# Antibody Fv variants against a HicB family antitoxin

The target is a type II toxin-antitoxin system HicB family antitoxin from the Parcubacteria group.

Target sequence: MTKLKFTTKLPVSIFKEGEYFIAHTPALDISTSGDTYDEVRKRFREVVEIFFEETVRKGTLEEVLREFGWTRVRKQWMPPVVISHEPQEVRIAIPA

Starting Fv, numbered sequentially along each chain: VH: QVQLQQSGPRLVRPSQTLSLTCAISGDSITAPFYYWSWIRQSPSRGLEWLGRTSKLFGFTNDYAVSVKSRITVNPDTSRNQFTLQLNSVTPEDTALYYCARLSLSEDEYRYAFAYWGQGTLVTVSS VL: QSALTQPASVSGSPGQSITISCTGTSSDIGADNYVSWYQQHPDKAPKVLLYEVSKRASGVSSRFSGSKSGNTASLTISGLQAEDQADYHCSSLTDDGDIVFGGGTKLTVL

Predicted complex (target, then binder):
């Protein structure tokens, strides 16, 4: 069986939590961590590759992606469209 | 260091539910690179994989066909543990039960169970 | 009834080499399936020896080696020692994503 390659771009947020870095994508609700910025990016790629490899092996790829709002255009899966990613100012009253 | 510690009753009556707990230390059940698994061992069937759970898929579970109608694996992220429930047991369910972690990462013993619990011998008898 | 077939027992003398086979269907243990091997001494949990067919786990002697040809994986133990006397199990990640085990092989060192 020929292994099909497909490339996708995922929205990812990378932030620091304590002493380590966290990478998260809402497109798959997947997070991973690393001790450095470069490490967390490497681990994020790895966990996404594992996600796809295992869902293909299990025969659940289409069901899972559609549940996360992905759509299929021709032979490629497209993640949900990101409309905006911006800070929101909120005013919070906290007792003194 | 990763350690898996099992607990649960060792004697279960036929038709009841077998329930075992696997507590994880040195790692998190929410780490995305692992299948948290239950395996049992008997003289007549040897090692038998029963099922697994994983954070990677939102803790959706996979179960062996032979027990699929009777098994549930429940993650508990607040206690960092996962449980096995096997309903409607018969004497044929008498076995030594193990929990084990299988790694999906190339940087760890990929697709192998490198960490096992101590085992719990469960006897199903009247 | 194990999905993977292993010989029930094998034996060898100290210093000799032995091979334990593990055979199944192409969907269970074919070209695209990863195989691991475990050693189990009496009253102990299994200990991983090999993963991905031929890679040794940390601390495992180079006397243990693995291979796969067609639908048969093999564990070879060279230079047999008394402590090698144990049960040996093969395992495979099948095409369906399930895990299957062999029936186990009792190795006796004479």
């Amino acid at each position: 069986m020929t292994k099909l390659k497909f490339t996708t771009k995922l929205p990812v947020s990378i932030f620091k939590e304590g002493e380590y870095f966290i990478a998260h994508t809402p497109a798959l609700d997947i997070s991973t961590s690393g001790d450095t910025y470069d490490e967390v990016r490497k681990r994020f790629r790895e966990v996404v590759e594992i996600f796809f490899e295992e869902t293909v092996r299990k025969g659940t790829l289409e069901e899972v992606l559609r549940e996360f709002g992905w759509t299929r255009v021709r032979k490629q899966w497209m993640p949900p469209v990101v409309i905006s990613h911006e800070p929101q100012e909120v005013r919070i009253a906290i007792p003194a | 260091q990763v350690q898996l510690q099992q607990s649960g009753p060792r004697l279960v009556r036929p038709s009841q539910t077998l329930s075992l707990t696997c507590a994880i230390s040195g790692d998190s059940i929410t780490a995305p690179f692992y299948y948290w698994s239950w395996i049992r061992q008997s003289p007549s069937r040897g090692l038998e994989w029963l099922g697994r759970t994983s954070k990677l898929f939102g803790f959706t579970n996979d179960y062996a066909v032979s027990v699929k109608s009777r098994i549930t694996v429940n993650p508990d992220t607040s206690r960092n543990q996962f449980t096995l429930q096997l309903n409607s047991v018969t004497p044929e369910d008498t076995a030594l039960y193990y929990c084990a972690r299988l790694s999906l990462s190339e940087d760890e013993y990929r697709y192998a169970f490198a960490y096992w619990g101590q085992g719990t011998l469960v006897t199903v008898s009247s | 009834q194990s999905a993977l077939t292993q010989p029930a027992s094998v034996s060898g003398s100290p210093g000799q080499s032995i091979t334990i086979s593990c055979t199944g269907t192409s969907s269970d243990i074919g070209a695209d399936n990863y195989v691991s091997w475990y050693q189990q001494h009496p009253d102990k949990a299994p200990k991983v020896l090999l993963y991905e067919v031929s890679k040794r786990a940390s601390g495992v002697s180079s006397r243990f080696s693995g291979s796969k040809s067609g639908n048969t994986a093999s564990l070879t133990i060279s230079g047999l020692q008394a402590e090698d006397q144990a049960d040996y199990h093969c395992s495979s990640l099948t095409d369906d994503g399930d895990i299957v085990f062999g029936g186990g092989t009792k190795l006796t060192v004479l």

All structures and effects described here come from computer predictions of the interface, and none is measured.

## The CDR3 loops of VH and VL

Q: The starting design is the first template. In CDR-H3, VH Leu104 rests against target Ile50 and Glu54. What does VH L104I do?

A: It is expected to reduce affinity greatly, and no reliable pose emerges. Isoleucine is just as large but branches nearer the backbone, so shape probably matters here.

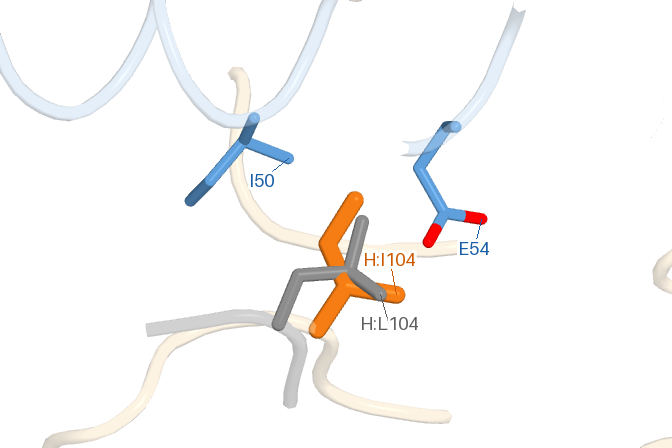
VH L104I beside target Ile50 and Glu54, with the old side chain gray, the new one orange and target residues blue. Only one of the repeated predictions is pictured each time, with dashes for its possible hydrogen bonds; some don't hold up in repeat predictions, and the text doesn't count them.

Q: VH Arg110, in the same loop, forms a salt bridge with target Glu53. How does VH R110V fare?

A: The predicted effect is strongly negative, and the complex cannot be modelled with confidence. Valine has neither the charge nor the reach for that bridge, which may explain the loss.

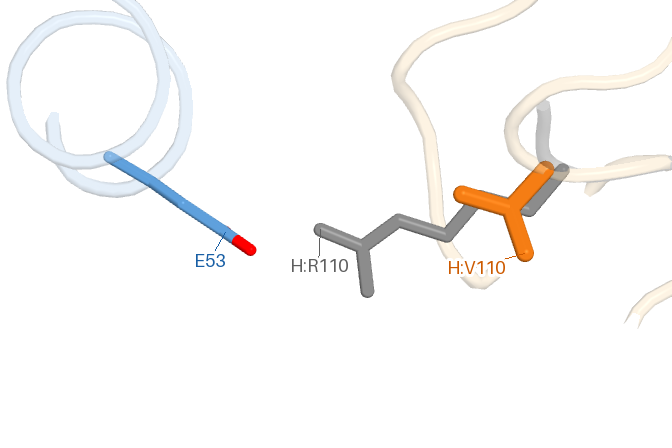
VH R110V, laid onto the template's pose, near target Glu53.

Q: VL Asp96 in CDR-L3 only grazes target Arg57 and Lys58. What follows from VL D96N?

A: This replacement is expected to enhance affinity and enters the template. Asparagine keeps the same faint contacts, while VH Tyr111 loses its hydrogen bond to target Arg57. The contacts do not explain the gain.

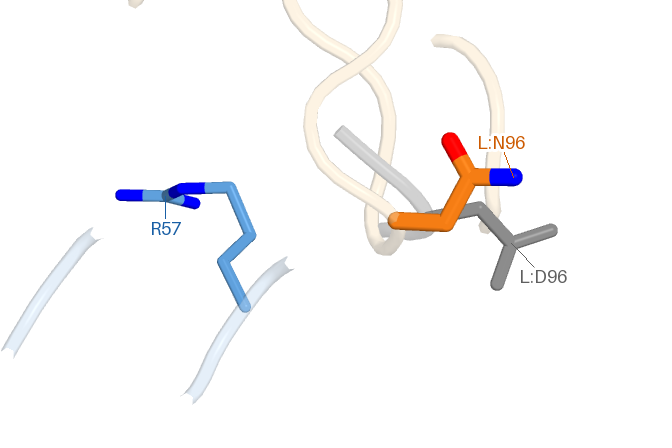
VL D96N with target Arg57.

## The VH loops along the target's helical face

Q: VH Pro32 in CDR-H1 lies against target Val47. What happens with VH P32F?

A: The variant is inferior by the score. Phenylalanine keeps that contact and also reaches target Ile30 and Ser31, but these additions may not make up for losing proline's constraint on the loop.

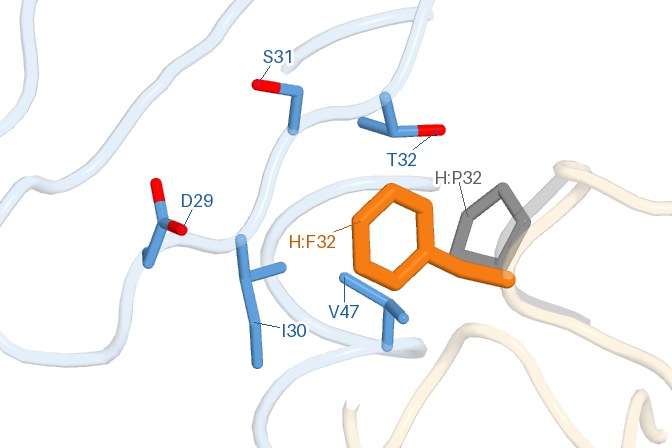
VH P32F among target Ile30, Ser31 and Val47.

Q: VH Asp107 in CDR-H3 makes a salt bridge to target Lys42 and sits near the like charge of target Glu46. What does reversing its charge with VH D107K do?

A: The predicted effect is positive, and this becomes the template. Lysine lies against target Arg43 despite their shared charge, and VH Ser105 gains a hydrogen bond to that arginine. Relief of the repulsion from target Glu46 plausibly outweighs the lost bridge.

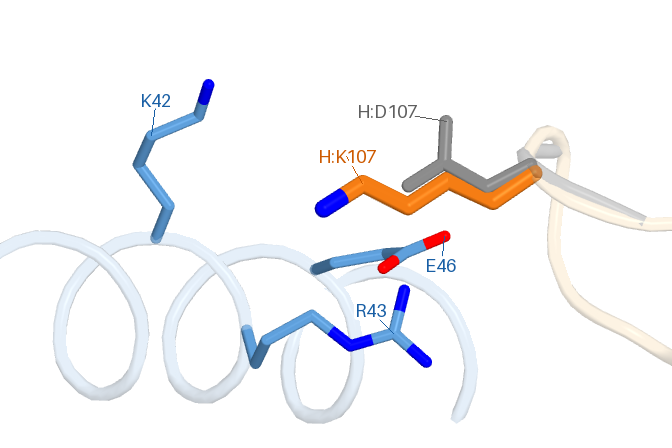
VH D107K with target Lys42, Arg43 and Glu46.

Q: VH Phe33 in CDR-H1 covers target Thr32, Arg43, Glu46, Val47 and Ile50, while VH Phe57 in CDR-H2 meets target Phe51, Glu54 and Thr55. What about VH F33I + VH F57M?

A: The pair is expected to reduce affinity. Isoleucine only brushes target Val47 and Ile50, and methionine settles against target Phe51, Thr55 and Lys58. VH Leu56 trades target Ile30 and Val47 for Glu54. Thinner hydrophobic packing is a likely cause, though this step isolates neither replacement.

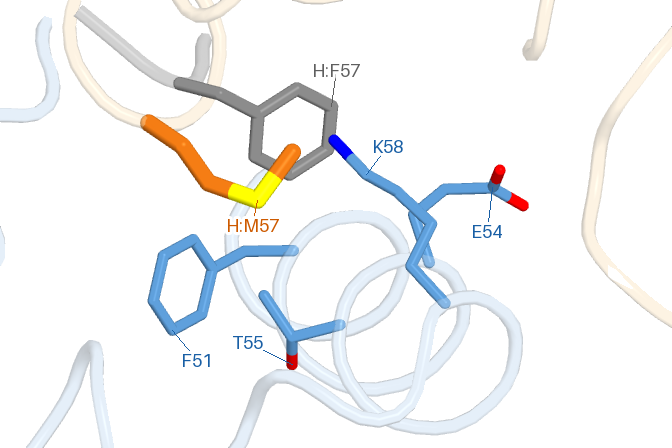
VH F57M with target Phe51, Glu54, Thr55 and Lys58.

Q: VH Glu106 in CDR-H3 hydrogen-bonds to target Glu46 through its backbone. What does VH E106S change?

A: Predicted affinity stays about level, and the template is kept. Serine preserves the bond, which presumably does not need the glutamate side chain.

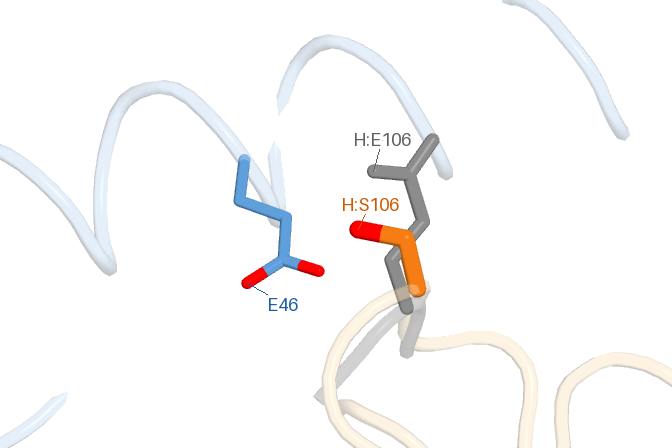
VH E106S beside target Glu46.

Q: VH Phe57 contacts target Phe51, Glu54 and Thr55, and VH Lys107 leans on target Arg43. How does VH F57L + VH K107D compare?

A: It is far inferior by the score. Leucine makes only light contact with target Phe51 and Thr55. Aspartate regains the bridge to target Lys42 but again sits near target Glu46, and VH Ser105 loses its bond to target Arg43. Both replacements may contribute.

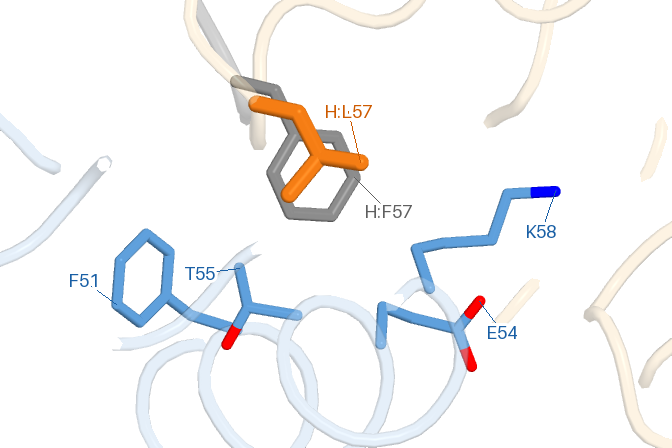
VH F57L with target Phe51, Glu54, Thr55 and Lys58.

## CDR-L3 and the polar contacts of VH

Q: In CDR-L3, VL Leu93 presses on target Arg57, and VL Asn96 skims target Arg57 and Lys58. What comes of VL L93D + VL N96V?

A: The predicted effect is negative. Aspartate forms a salt bridge with target Arg57, while valine stays peripheral. VH Lys55 gains a bridge to target Asp29, but VH Arg110 loses its own to target Glu53. The new pairings may be worth less than the contacts they displace.

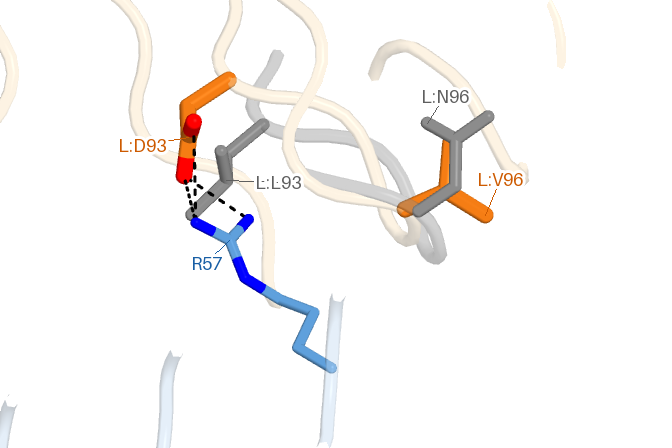
VL L93D + VL N96V around target Arg57.

Q: VH Tyr35 in CDR-H1 hydrogen-bonds to target Glu54, and VL Asp95 in CDR-L3 just reaches target Met1 and Arg57. What does VH Y35L + VL D95W do?

A: It is expected to reduce affinity sharply. Leucine makes no lasting target contact, and tryptophan only grazes target Arg57. Losing the tyrosine's hydrogen bond is a plausible cause, although the bulky tryptophan may share the blame.

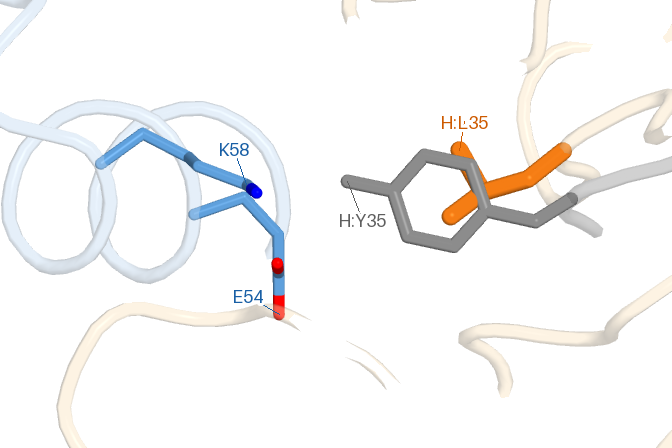
VH Y35L with target Glu54 and Lys58.

Q: VH Ser105 in CDR-H3 hydrogen-bonds to target Arg43 and Glu46, and VL Leu93 rests on target Arg57. How does VH S105T + VL L93K fare?

A: By the score it is far inferior, with no dependable pose. Threonine's extra methyl could crowd the loop, or lysine could repel target Arg57, but the effects cannot be separated.

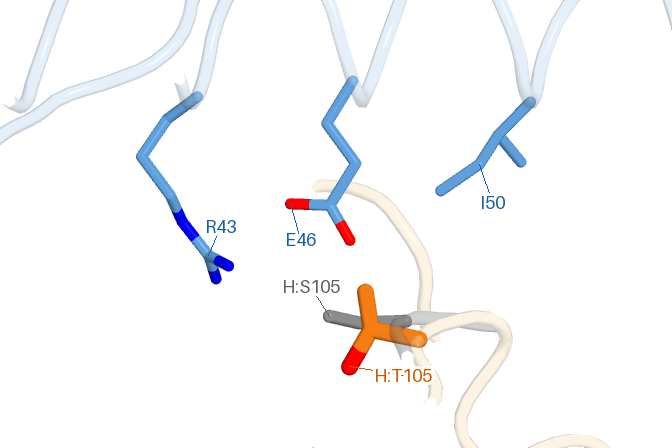
VH S105T, laid onto the template's pose, near target Arg43, Glu46 and Ile50.

## The rim and centre of the interface

Q: VH Ala31 in CDR-H1 has no consistent target contact, and VL Asp95 lightly touches target Met1 and Arg57. What follows from VH A31N + VL D95N?

A: The pair is expected to enhance affinity, and both join the template. VH Asn31 still makes no stable contact, and VL Asn95 only brushes target Arg57, so the contacts leave this gain unexplained.

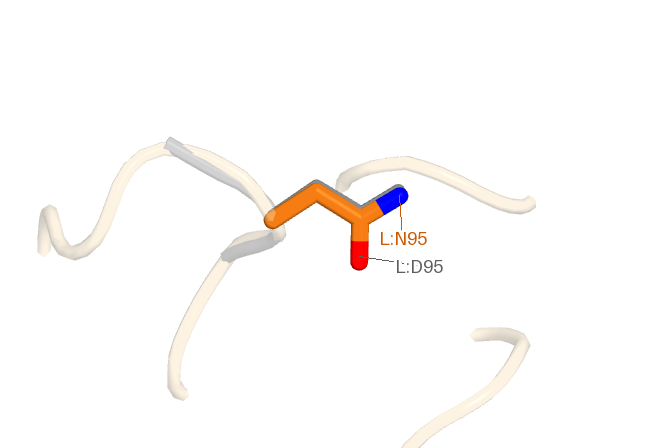
VL D95N, with no target residue close enough to draw.

Q: VH Phe33 spreads over target Arg43, Glu46, Val47 and Ile50, and the backbone of VH Glu106 bonds to target Glu46. What happens with VH F33D + VH E106A?

A: The predicted effect is strongly negative. Aspartate forms a salt bridge with target Arg43, alanine holds no steady contact, and VH Ser105 loses its bond to target Glu46. Putting a charge in place of a ring on a hydrophobic patch is probably costly, and the lost hydrogen bonds may add to it.

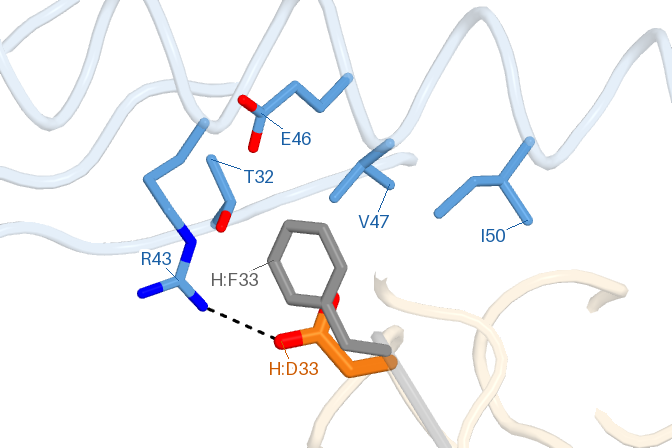
VH F33D among target Arg43, Glu46, Val47 and Ile50.

Q: VH Lys107 sits near the like charge of target Arg43. What does VH K107D do alone?

A: The reversal is inferior by the score. Aspartate again bridges to target Lys42 and lies close to target Glu46, supporting the inference that an acid is poorly suited to this spot.

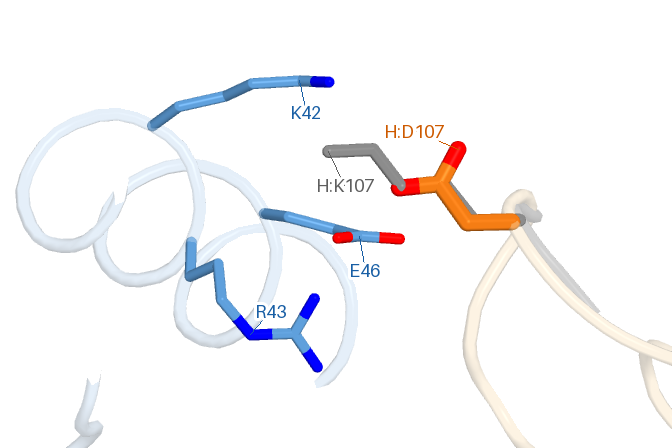
VH K107D with target Lys42, Arg43 and Glu46.

Q: VH Phe57 lies against target Phe51, Glu54 and Thr55. What does removing its side chain with VH F57G do?

A: Predicted affinity is about unchanged, and the template stays. Glycine makes only faint contacts, including target Ile30 and Phe51. VH Tyr35 and VH Leu56 now press on target Glu54, and VH Lys55 bridges to target Asp29, which may compensate for the missing ring.

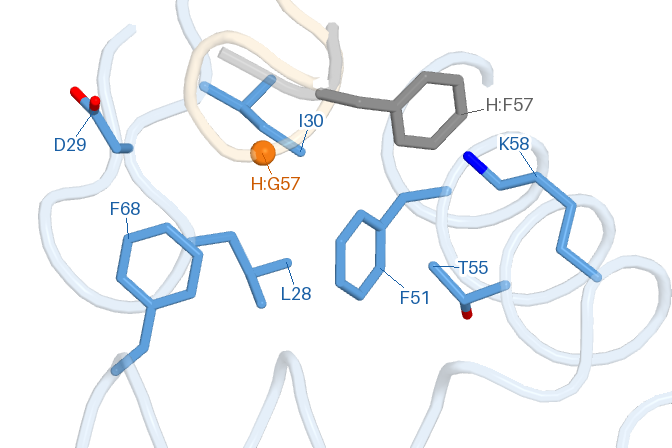
VH F57G with nearby target residues, including Asp29, Ile30 and Phe51.

## The whole interface

The best design carries VH A31N + VH D107K + VL D95N + VL D96N. It is far superior to the start by the score, and its interface is modelled with confidence.

Final sequence: VH: QVQLQQSGPRLVRPSQTLSLTCAISGDSITNPFYYWSWIRQSPSRGLEWLGRTSKLFGFTNDYAVSVKSRITVNPDTSRNQFTLQLNSVTPEDTALYYCARLSLSEKEYRYAFAYWGQGTLVTVSS VL: QSALTQPASVSGSPGQSITISCTGTSSDIGADNYVSWYQQHPDKAPKVLLYEVSKRASGVSSRFSGSKSGNTASLTISGLQAEDQADYHCSSLTNNGDIVFGGGTKLTVL

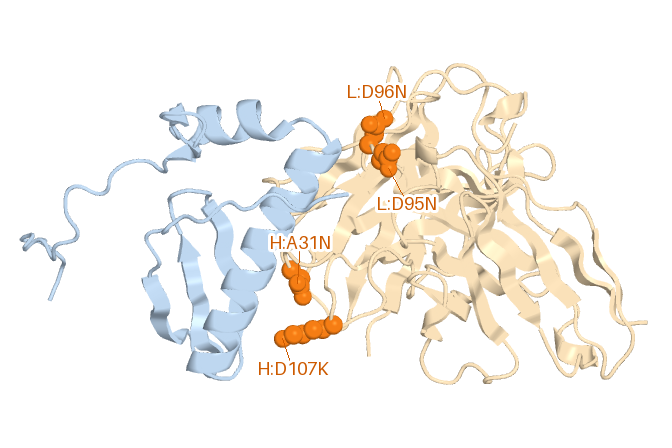
The final complex, with the target pale blue, the binder pale orange and side chains that differ from the start as orange spheres.

The predictions favor hydrophobic cover over target Val47, Ile50 and Phe51, supplied by VH Pro32, Phe33, Leu56 and Leu104. Around it, they favor VH Arg110 paired with target Glu53, VH Tyr35 and Tyr111 bonding to target Glu54, a small VH Ser105 bonding to target Glu46, and a nonpolar VL Leu93 against target Arg57. Single replacements support VH Pro32, Leu104 and Arg110, while the others rest on paired replacements or modelled contacts alone.

At the edges, the predictions prefer lysine to aspartate at VH 107 and asparagine to aspartate at VL 96, along with asparagines at VH 31 and VL 95 as a pair. VH 106 tolerates serine, and VH 57 tolerates glycine. The predictions argue against isoleucine at VH 104, a bulky ring at VH 32, a short neutral side chain at VH 110, and giving up hydrophobic packing just to gain a salt bridge.